Scientist: The target is V-type ATP synthase subunit F from a Thermoprotei archaeon.

Target sequence: MLVDMLASLAGKFKNKLYSIMAGGILKVVFIGDKDTVTAFRLIGIEGIVVNSPSEMESRLSEVIRERKDVGLILLSDYYATDLMERINELRLKFAIPAITIVPSRRSRGEFKVDYKEVIKSALGLKV

Starting minibinder: SDENEEVIELLEELAEEEEDSGNERARELLRRLLEFQKEAREAMEELDELGEEFGVDDREEFRAVKEAFQALFEAGFHFLANLLRREREQ

The two are predicted to dock like this:
Amino acid sequence: MLVDMLASLAGKFKNKLYSIMAGGILKVVFIGDKDTVTAFRLIGIEGIVVNSPSEMESRLSEVIRERKDVGLILLSDYYATDLMERINELRLKFAIPAITIVPSRRSRGEFKVDYKEVIKSALGLKV
Amino acid sequence: SDENEEVIELLEELAEEEEDSGNERARELLRRLLEFQKEAREAMEELDELGEEFGVDDREEFRAVKEAFQALFEAGFHFLANLLRREREQ
Repeated sequence: MLVDMLASLAGKFKNKLYSIMAGGILKVVFIGDKDTVTAFRLIGIEGIVVNSPSEMESRLSEVIRERKDVGLILLSDYYATDLMERINELRLKFAIPAITIVPSRRSRGEFKVDYKEVIKSALGLKV
Repeated sequence: SDENEEVIELLEELAEEEEDSGNERARELLRRLLEFQKEAREAMEELDELGEEFGVDDREEFRAVKEAFQALFEAGFHFLANLLRREREQ
């Protein structure tokens, strides 16, 4: 019952994300540490377990090349913080999929999203 | 939740400032970002209510689920904010 209610909530929000991205029917994939993959799988998000930054880079490149059904890739910050130059290169080269780094269950505490700074940057403001 | 409300308030203020802008696409994207953030707030409130109703707020599994939802909200926010930035740079 609780798991079913969580899956329903996740489904509604995934549908919102899909409608925003590229007109709609693209998947979300998470690549990262096992603990965080387990959490994403519980809410119906496909997860790819990696155990090192180099494995993350390999699987990230593979998804971009081979998974035309994927519109958004989420990366565990635990490994992705060692790959920022490569991630930025891929973001410049490919408009789809979008690549976003998210906090993981193993976060080292150095990667936090500052929503206010993201908004200020997007608007070119110093407010 | 206090941080989410601060973000919503900032977005509301910016949407009002953009109302007189000549960039209709940027105004639309800002409104969508605001709507998205409000929907994220409502979803997290629903999660918190479920945690209380089922008595699982301190369970590791439930905390992991909330973190996964938060990650989805952050990804969607970042996506929309990047679209807005690209639109304003034109």

Colleague: All structures and binding effects here are predicted from modelled interfaces, not measured.

Scientist: How does Phe69Leu+Gln70Tyr+Leu80Met+Arg85Leu rate as a change to the binder?

Colleague: Most likely neutral for predicted binding, so the starting design stays as the baseline. All four sit in binder helix 3. Leu69 keeps the target's Ala10 and Ile43 but loses Leu9, and Tyr70 gives up a hydrogen bond to target Tyr115. Met80 and Leu85 retain their predecessors' target partners, Ile20 and Ala122. Individual effects could be masking one another.

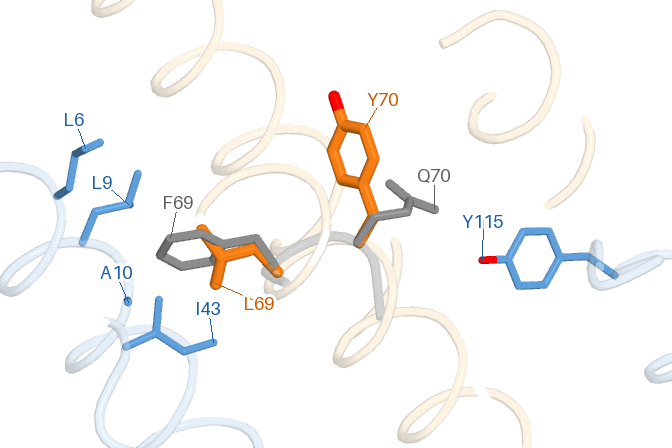
Phe69Leu and Gln70Tyr near target Leu9, Ala10, Ile43 and Tyr115, with old side chains gray, new ones orange and target residues blue. Only one of the repeated predictions is pictured each time, with dashes for its possible hydrogen bonds; only those that persist from model to model count as bonds in the text.

Scientist: Is the Leu72Phe variant a weaker or stronger partner?

Colleague: Stronger, the prediction says, and it becomes the baseline. In helix 3, the binder's leucine touches target Phe13 and Ile45. Phenylalanine keeps Ile45 and trades Phe13 for Leu17, Tyr18, Met21 and Val28. The larger ring probably fills this hydrophobic pocket more completely.

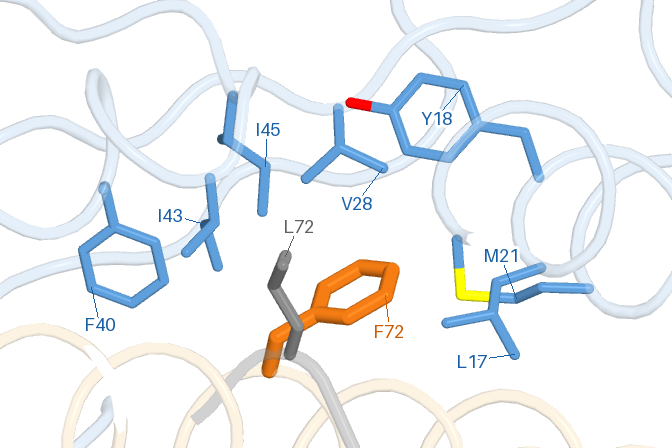
Leu72Phe with target Leu17, Tyr18, Met21, Val28 and Ile45.

Scientist: Does Ala75His improve or worsen binding?

Colleague: It worsens predicted binding greatly and is dropped. This helix 3 alanine lies against the target's strand residues Leu74 and Thr100. With histidine, the binder has no reliable placement, so the new contacts are unknown. I suspect there is too little room for a polar ring.

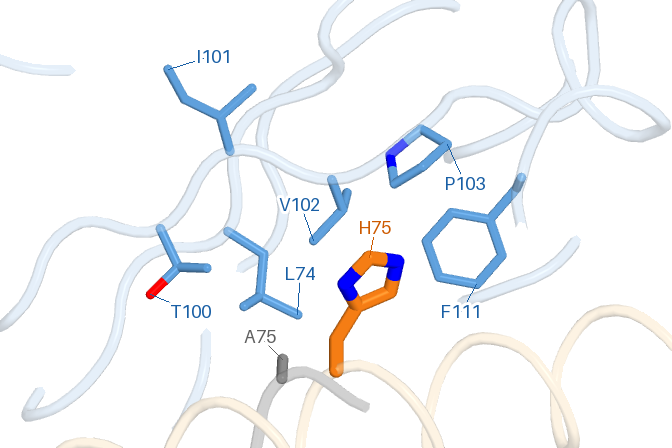
Ala75His with target Leu74, Thr100 and Val102.

Scientist: Does Phe36Tyr help or hurt?

Colleague: Neither, as modelled, so Phe36 stays. From binder helix 2, it rests on target Leu17, Ile20 and Met21, whereas tyrosine meets Phe13 and Leu17. One hydrophobic contact seems to substitute for another, with no evident benefit from the hydroxyl.

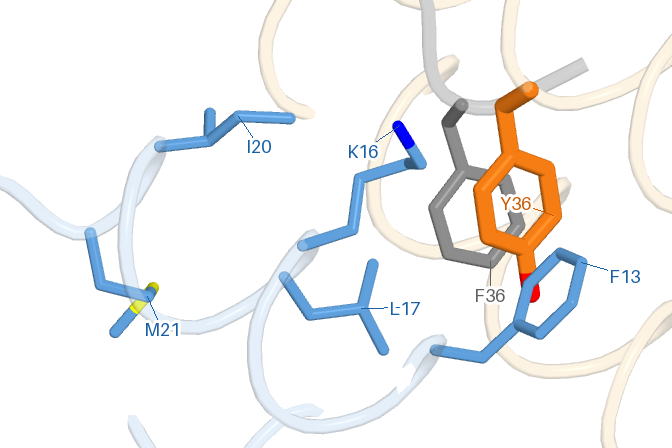
Phe36Tyr with target Phe13, Leu17, Ile20 and Met21.

Scientist: True or false: His78Asp would cost the binder some binding.

Colleague: False; predicted binding is retained, and the baseline is unchanged. The helix 3 histidine contacts target Val113 and Val118, while the shorter aspartate only grazes Thr100 and Val118. That suggests the histidine's contacts contribute little.

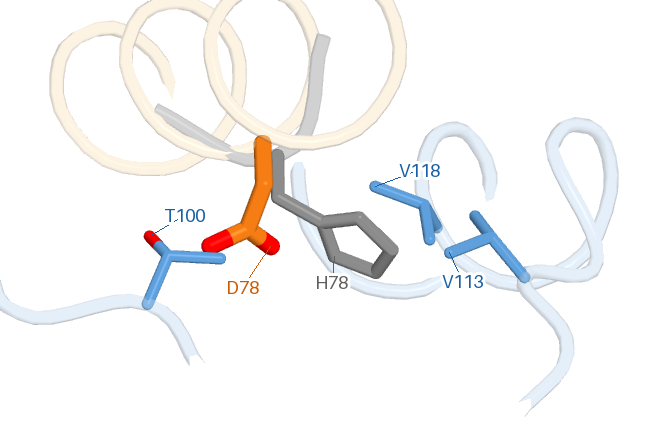
His78Asp with target Thr100, Val113 and Val118.

Scientist: Verdict on Phe79Trp?

Colleague: Detrimental in the prediction, so Phe79 stays. Both rings reach from helix 3 to target Met21 and Ala98, and tryptophan adds the target's Leu72. The contacts alone don't explain the loss, though the bulkier ring may fit awkwardly.

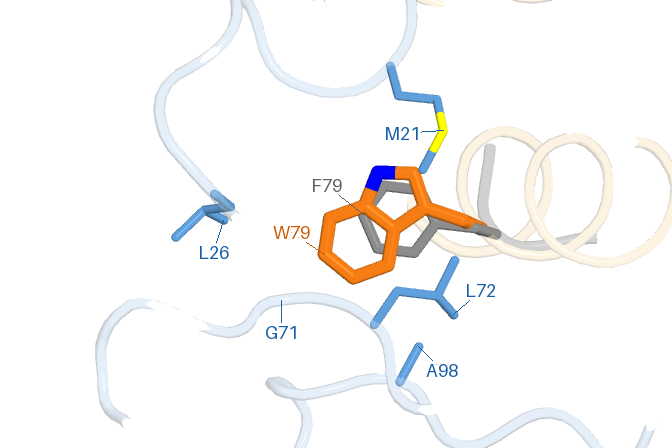
Phe79Trp with target Met21, Leu72 and Ala98.

Scientist: How would you rate Phe69Trp?

Colleague: Most likely harmful to predicted binding, and it isn't kept. The binder's phenylalanine touches target Ala10 and Ile43, and tryptophan extends this to Leu9 and Phe13. Touching more residues need not mean fitting better: the rigid double ring may crowd these target helices.

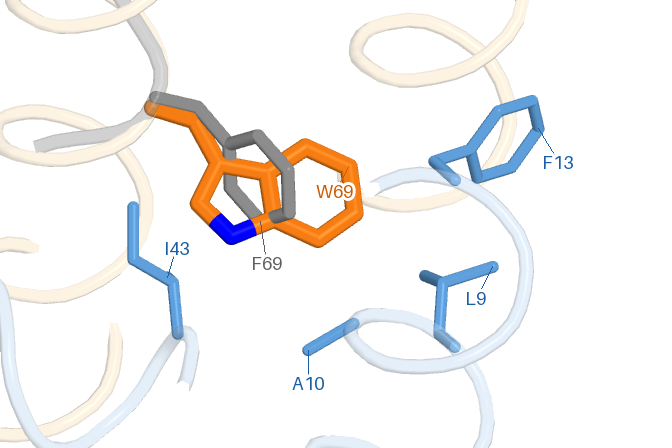
Phe69Trp with target Leu9, Ala10, Phe13 and Ile43.

Scientist: Does Leu80Tyr make a weaker or stronger partner?

Colleague: Apparently neither, going by the prediction, so Leu80 remains. In the baseline, this helix 3 leucine meets target Met21; tyrosine meets Leu17 and Ile20 instead. Either side chain seems able to cover part of that greasy helix face.

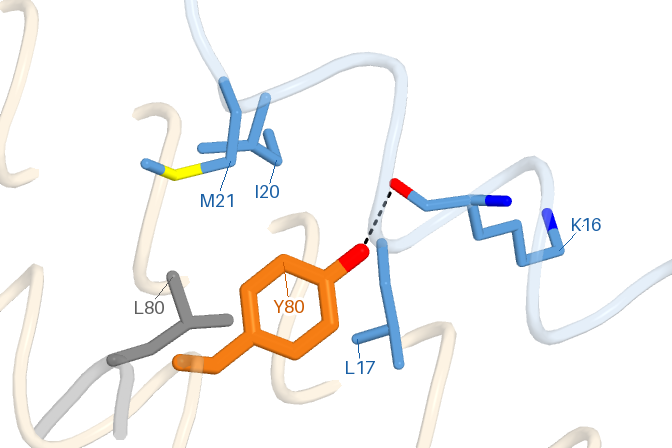
Leu80Tyr with target Leu17, Ile20 and Met21.

Scientist: Can you tell me whether Phe69Met improves or worsens binding?

Colleague: It improves predicted binding and joins Leu72Phe in the baseline. Methionine keeps target Ala10 and Ile43 and adds Phe13 and Lys14. Nearby, binder Leu47 moves from target Leu9 to Ala10 and Phe13. A flexible hydrophobic chain may settle here more easily than a ring does, at least in these surroundings.

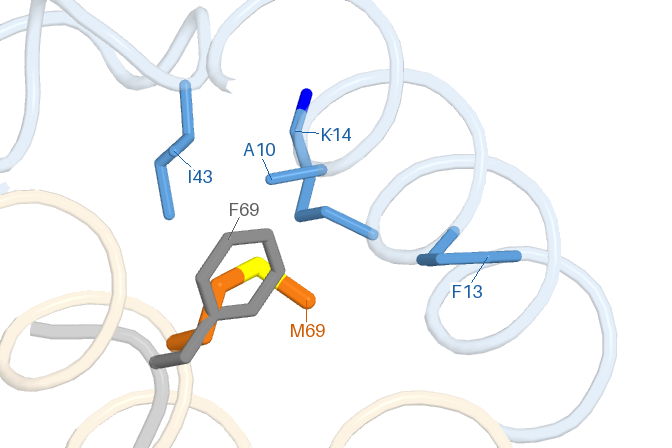
Phe69Met with target Ala10, Phe13, Lys14 and Ile43.

Scientist: Does Gln37Phe+Leu50Ile+Met69Phe+Ala81Val help or hurt?

Colleague: It helps, as modelled, and all four mutations carry forward. In helix 2, Phe37 reaches target Tyr115 where glutamine had no stable partner, and Ile50 keeps leucine's contact with target Leu6. In helix 3, Val81 rests against target Val118 and Ile119, where alanine only skimmed Val118 and Ala122. The restored Phe69 now meets target Phe13, Lys14 and Leu17, leaving Ala10 and Ile43. Added hydrophobic coverage may explain the gain, but no single mutation can take credit.

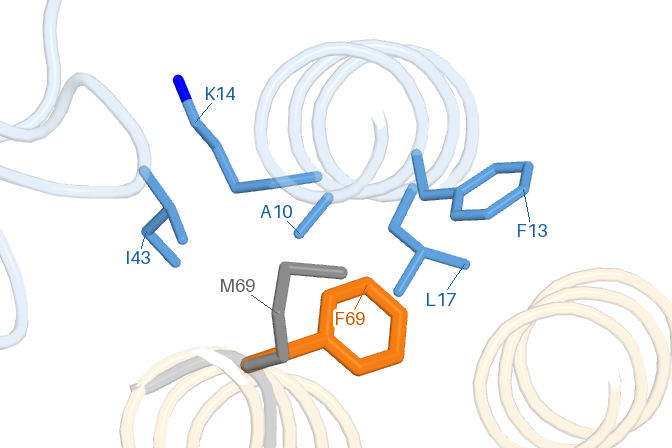
Met69Phe with target Ala10, Phe13, Lys14, Leu17 and Ile43.

Scientist: True or false: Phe36Leu+Glu39Ala+Ala43Tyr+Ala64Val would cost some binding.

Colleague: True, predicted binding is lost, and the set is discarded. In helix 2, Leu36 keeps target Ile20 but loses Leu17 and Met21, and Ala39 cannot maintain the salt bridge to target Lys16. Tyr43 spreads beyond alanine's target partner Phe13 to Leu9, Lys12 and Lys16, while Val64 in helix 3 firms up a faint contact with target Ala39. The whole binder also shifts, making blame hard to assign.

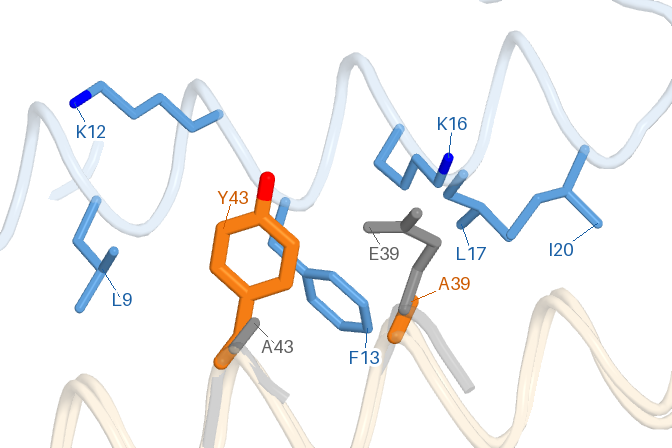
Ala43Tyr and Glu39Ala with target Leu9, Lys12, Phe13 and Lys16.

Scientist: Your verdict on Phe62Tyr?

Colleague: Predicted to be detrimental, so Phe62 stays. Either helix 3 ring contacts target Leu6, so that contact doesn't explain it. The hydroxyl may be unwelcome in a nonpolar spot, and farther away binder Glu74 loses its salt bridge to target Arg108.

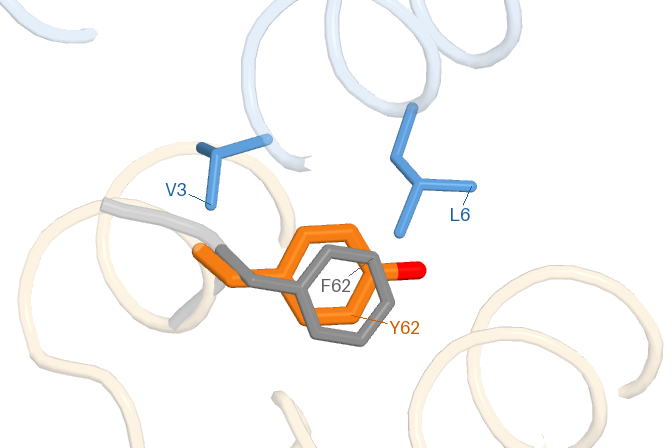
Phe62Tyr with target Val3 and Leu6.

Scientist: How do you rate Glu74Arg?

Colleague: Very harmful to predicted binding, so Glu74 stays. This helix 3 glutamate pairs with target Arg108 and lies against Val113 and Tyr115. Arginine keeps only Val113, and the binder shifts position. Putting a positive charge near the target's arginine plausibly turns attraction into repulsion.

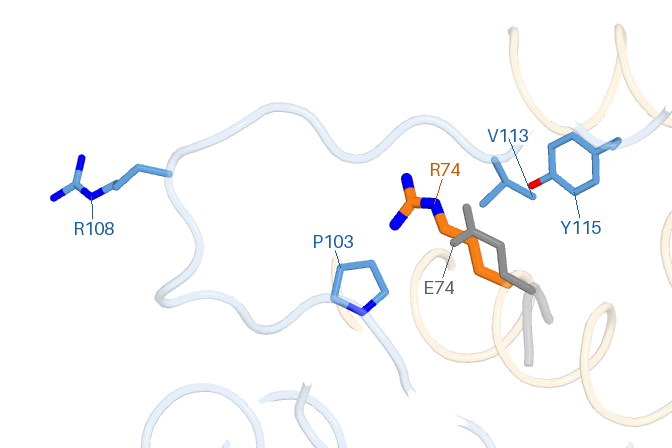
Glu74Arg with target Arg108, Val113 and Tyr115.

Scientist: Is the Phe72Met variant weaker or stronger?

Colleague: Much weaker, by the prediction, and the baseline holds. In this baseline the binder's ring contacts target Lys14, Leu17, Tyr18 and Ile45. Methionine keeps Ile45 but otherwise turns to Phe13, Phe40 and Ile43. Like the original leucine, it misses Leu17 and Tyr18, which suggests this pocket prefers a broad aromatic ring.

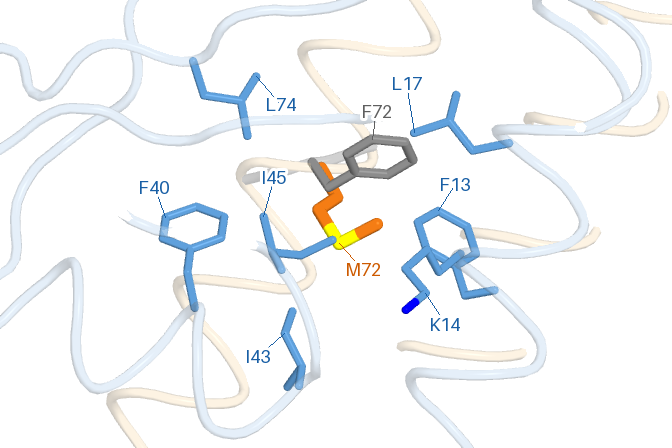
Phe72Met with target Phe13, Lys14, Leu17, Phe40, Ile43 and Ile45.

Scientist: Does Glu39Ala alone improve or worsen binding?

Colleague: It worsens predicted binding and isn't adopted. The binder's glutamate forms a salt bridge with target Lys16 and leans on Ile20, while alanine just brushes Leu17 and Ile20. Losing the charge pair is a likely cause, and may also have contributed when this mutation came in a group.

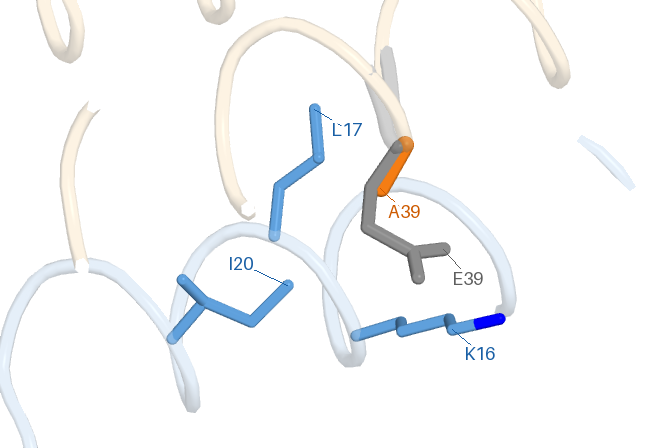
Glu39Ala with target Lys16, Leu17 and Ile20.

Scientist: Does Glu6Asp+Glu39Ser+Glu46Trp+Arg85Thr help or hurt?

Colleague: It hurts in the model, so none is kept. The shorter Asp6 in helix 1 loses the salt bridge to target Lys116, and Ser39 loses the one to target Lys16. Trp46 in helix 2 adds target Leu9 to its Phe13 contact, and Thr85 swaps packing against target Ala122 for a hydrogen bond to its backbone. The broken charge pairs may outweigh the additions, though this step can't separate them.

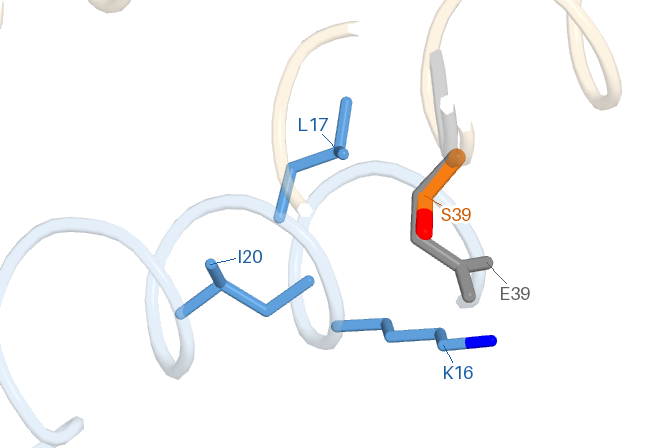
Glu39Ser with target Lys16, Leu17 and Ile20.

Scientist: True or false: Ala43Asp would cost the binder some binding.

Colleague: False; it gains predicted binding and becomes the baseline. The helix 2 alanine touches only target Phe13. Aspartate keeps that contact and forms salt bridges with target Lys12 and Lys16. The binder shifts, and its Glu46 also pairs with Lys12. A negative charge probably suits this lysine-lined border of the hydrophobic surface.

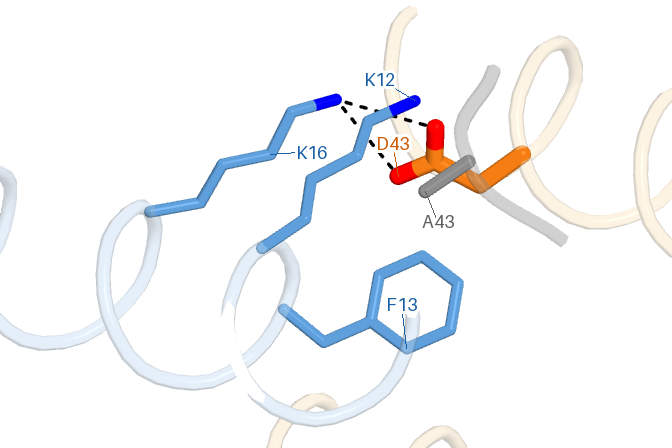
Ala43Asp with target Lys12, Phe13 and Lys16.

Scientist: Verdict on Glu6Tyr+Val56Tyr+Glu74Leu+Ala75Met?

Colleague: Severely detrimental in the prediction, so the baseline stands. Beforehand, binder Glu6 pairs with target Lys116, loop residue Val56 touches target Leu2, Glu74 hydrogen-bonds to target Tyr115, and Ala75 nestles against target Leu17, Leu72 and Thr100. The variant has no dependable pose to compare. Crowding at 75 and loss of the acidic groups are both plausible causes, but neither is isolated.

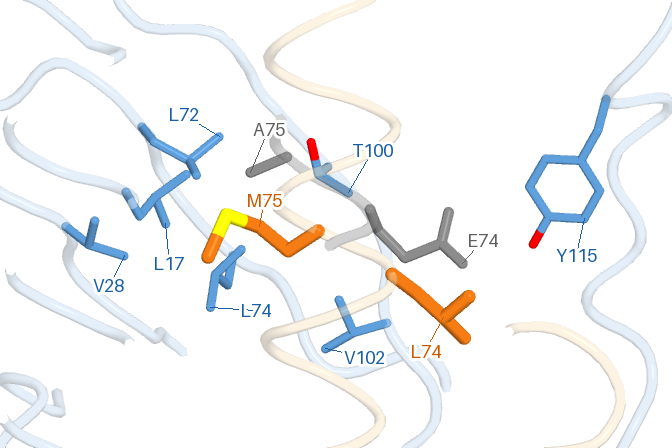
Ala75Met and Glu74Leu with target Leu17, Leu72, Thr100 and Tyr115.

Scientist: Which design comes out best overall?

Colleague: The one carrying Gln37Phe+Ala43Asp+Leu50Ile+Leu72Phe+Ala81Val, with position 69 back at its original phenylalanine. It is predicted to bind far better than the start, with a confidently modelled interface.

Final sequence: SDENEEVIELLEELAEEEEDSGNERARELLRRLLEFFKEAREDMEELDEIGEEFGVDDREEFRAVKEAFQAFFEAGFHFLVNLLRREREQ

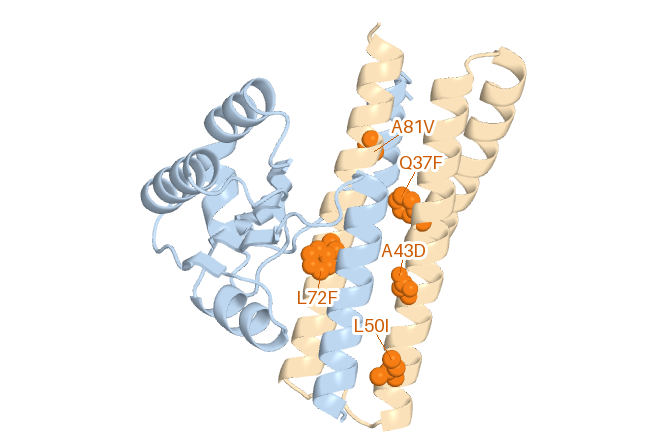
The final complex, with the target pale blue, the binder pale orange and side chains that differ from the start as orange spheres.

Scientist: What does this target want from a binder?

Colleague: The predictions favor a well-fitted hydrophobic core, largely on binder helix 3. Phenylalanine is preferred at 72, among target Phe13, Leu17, Val28 and Ile45, and at 79, beside target Ile20 and Met21. Position 69 takes methionine or phenylalanine depending on context, and 75 does best as a small alanine. Binder Phe37, Phe77 and Val81 cover the target's Tyr115 to Ile119 stretch, although their separate contributions are untested. Binder positions 36, 78 and 80 tolerate some change.

Around that core, the predictions favor acidic side chains: Asp43 and Glu46 facing target Lys12 and Lys16, Glu6 facing target Lys116, and Glu74 beside target Tyr115. Glu39 also earns its place, at least before Asp43 arrives. They argue against tryptophan at 69 or 79, tyrosine at 62, methionine at 72, bulk at 75 and a positive charge at 74.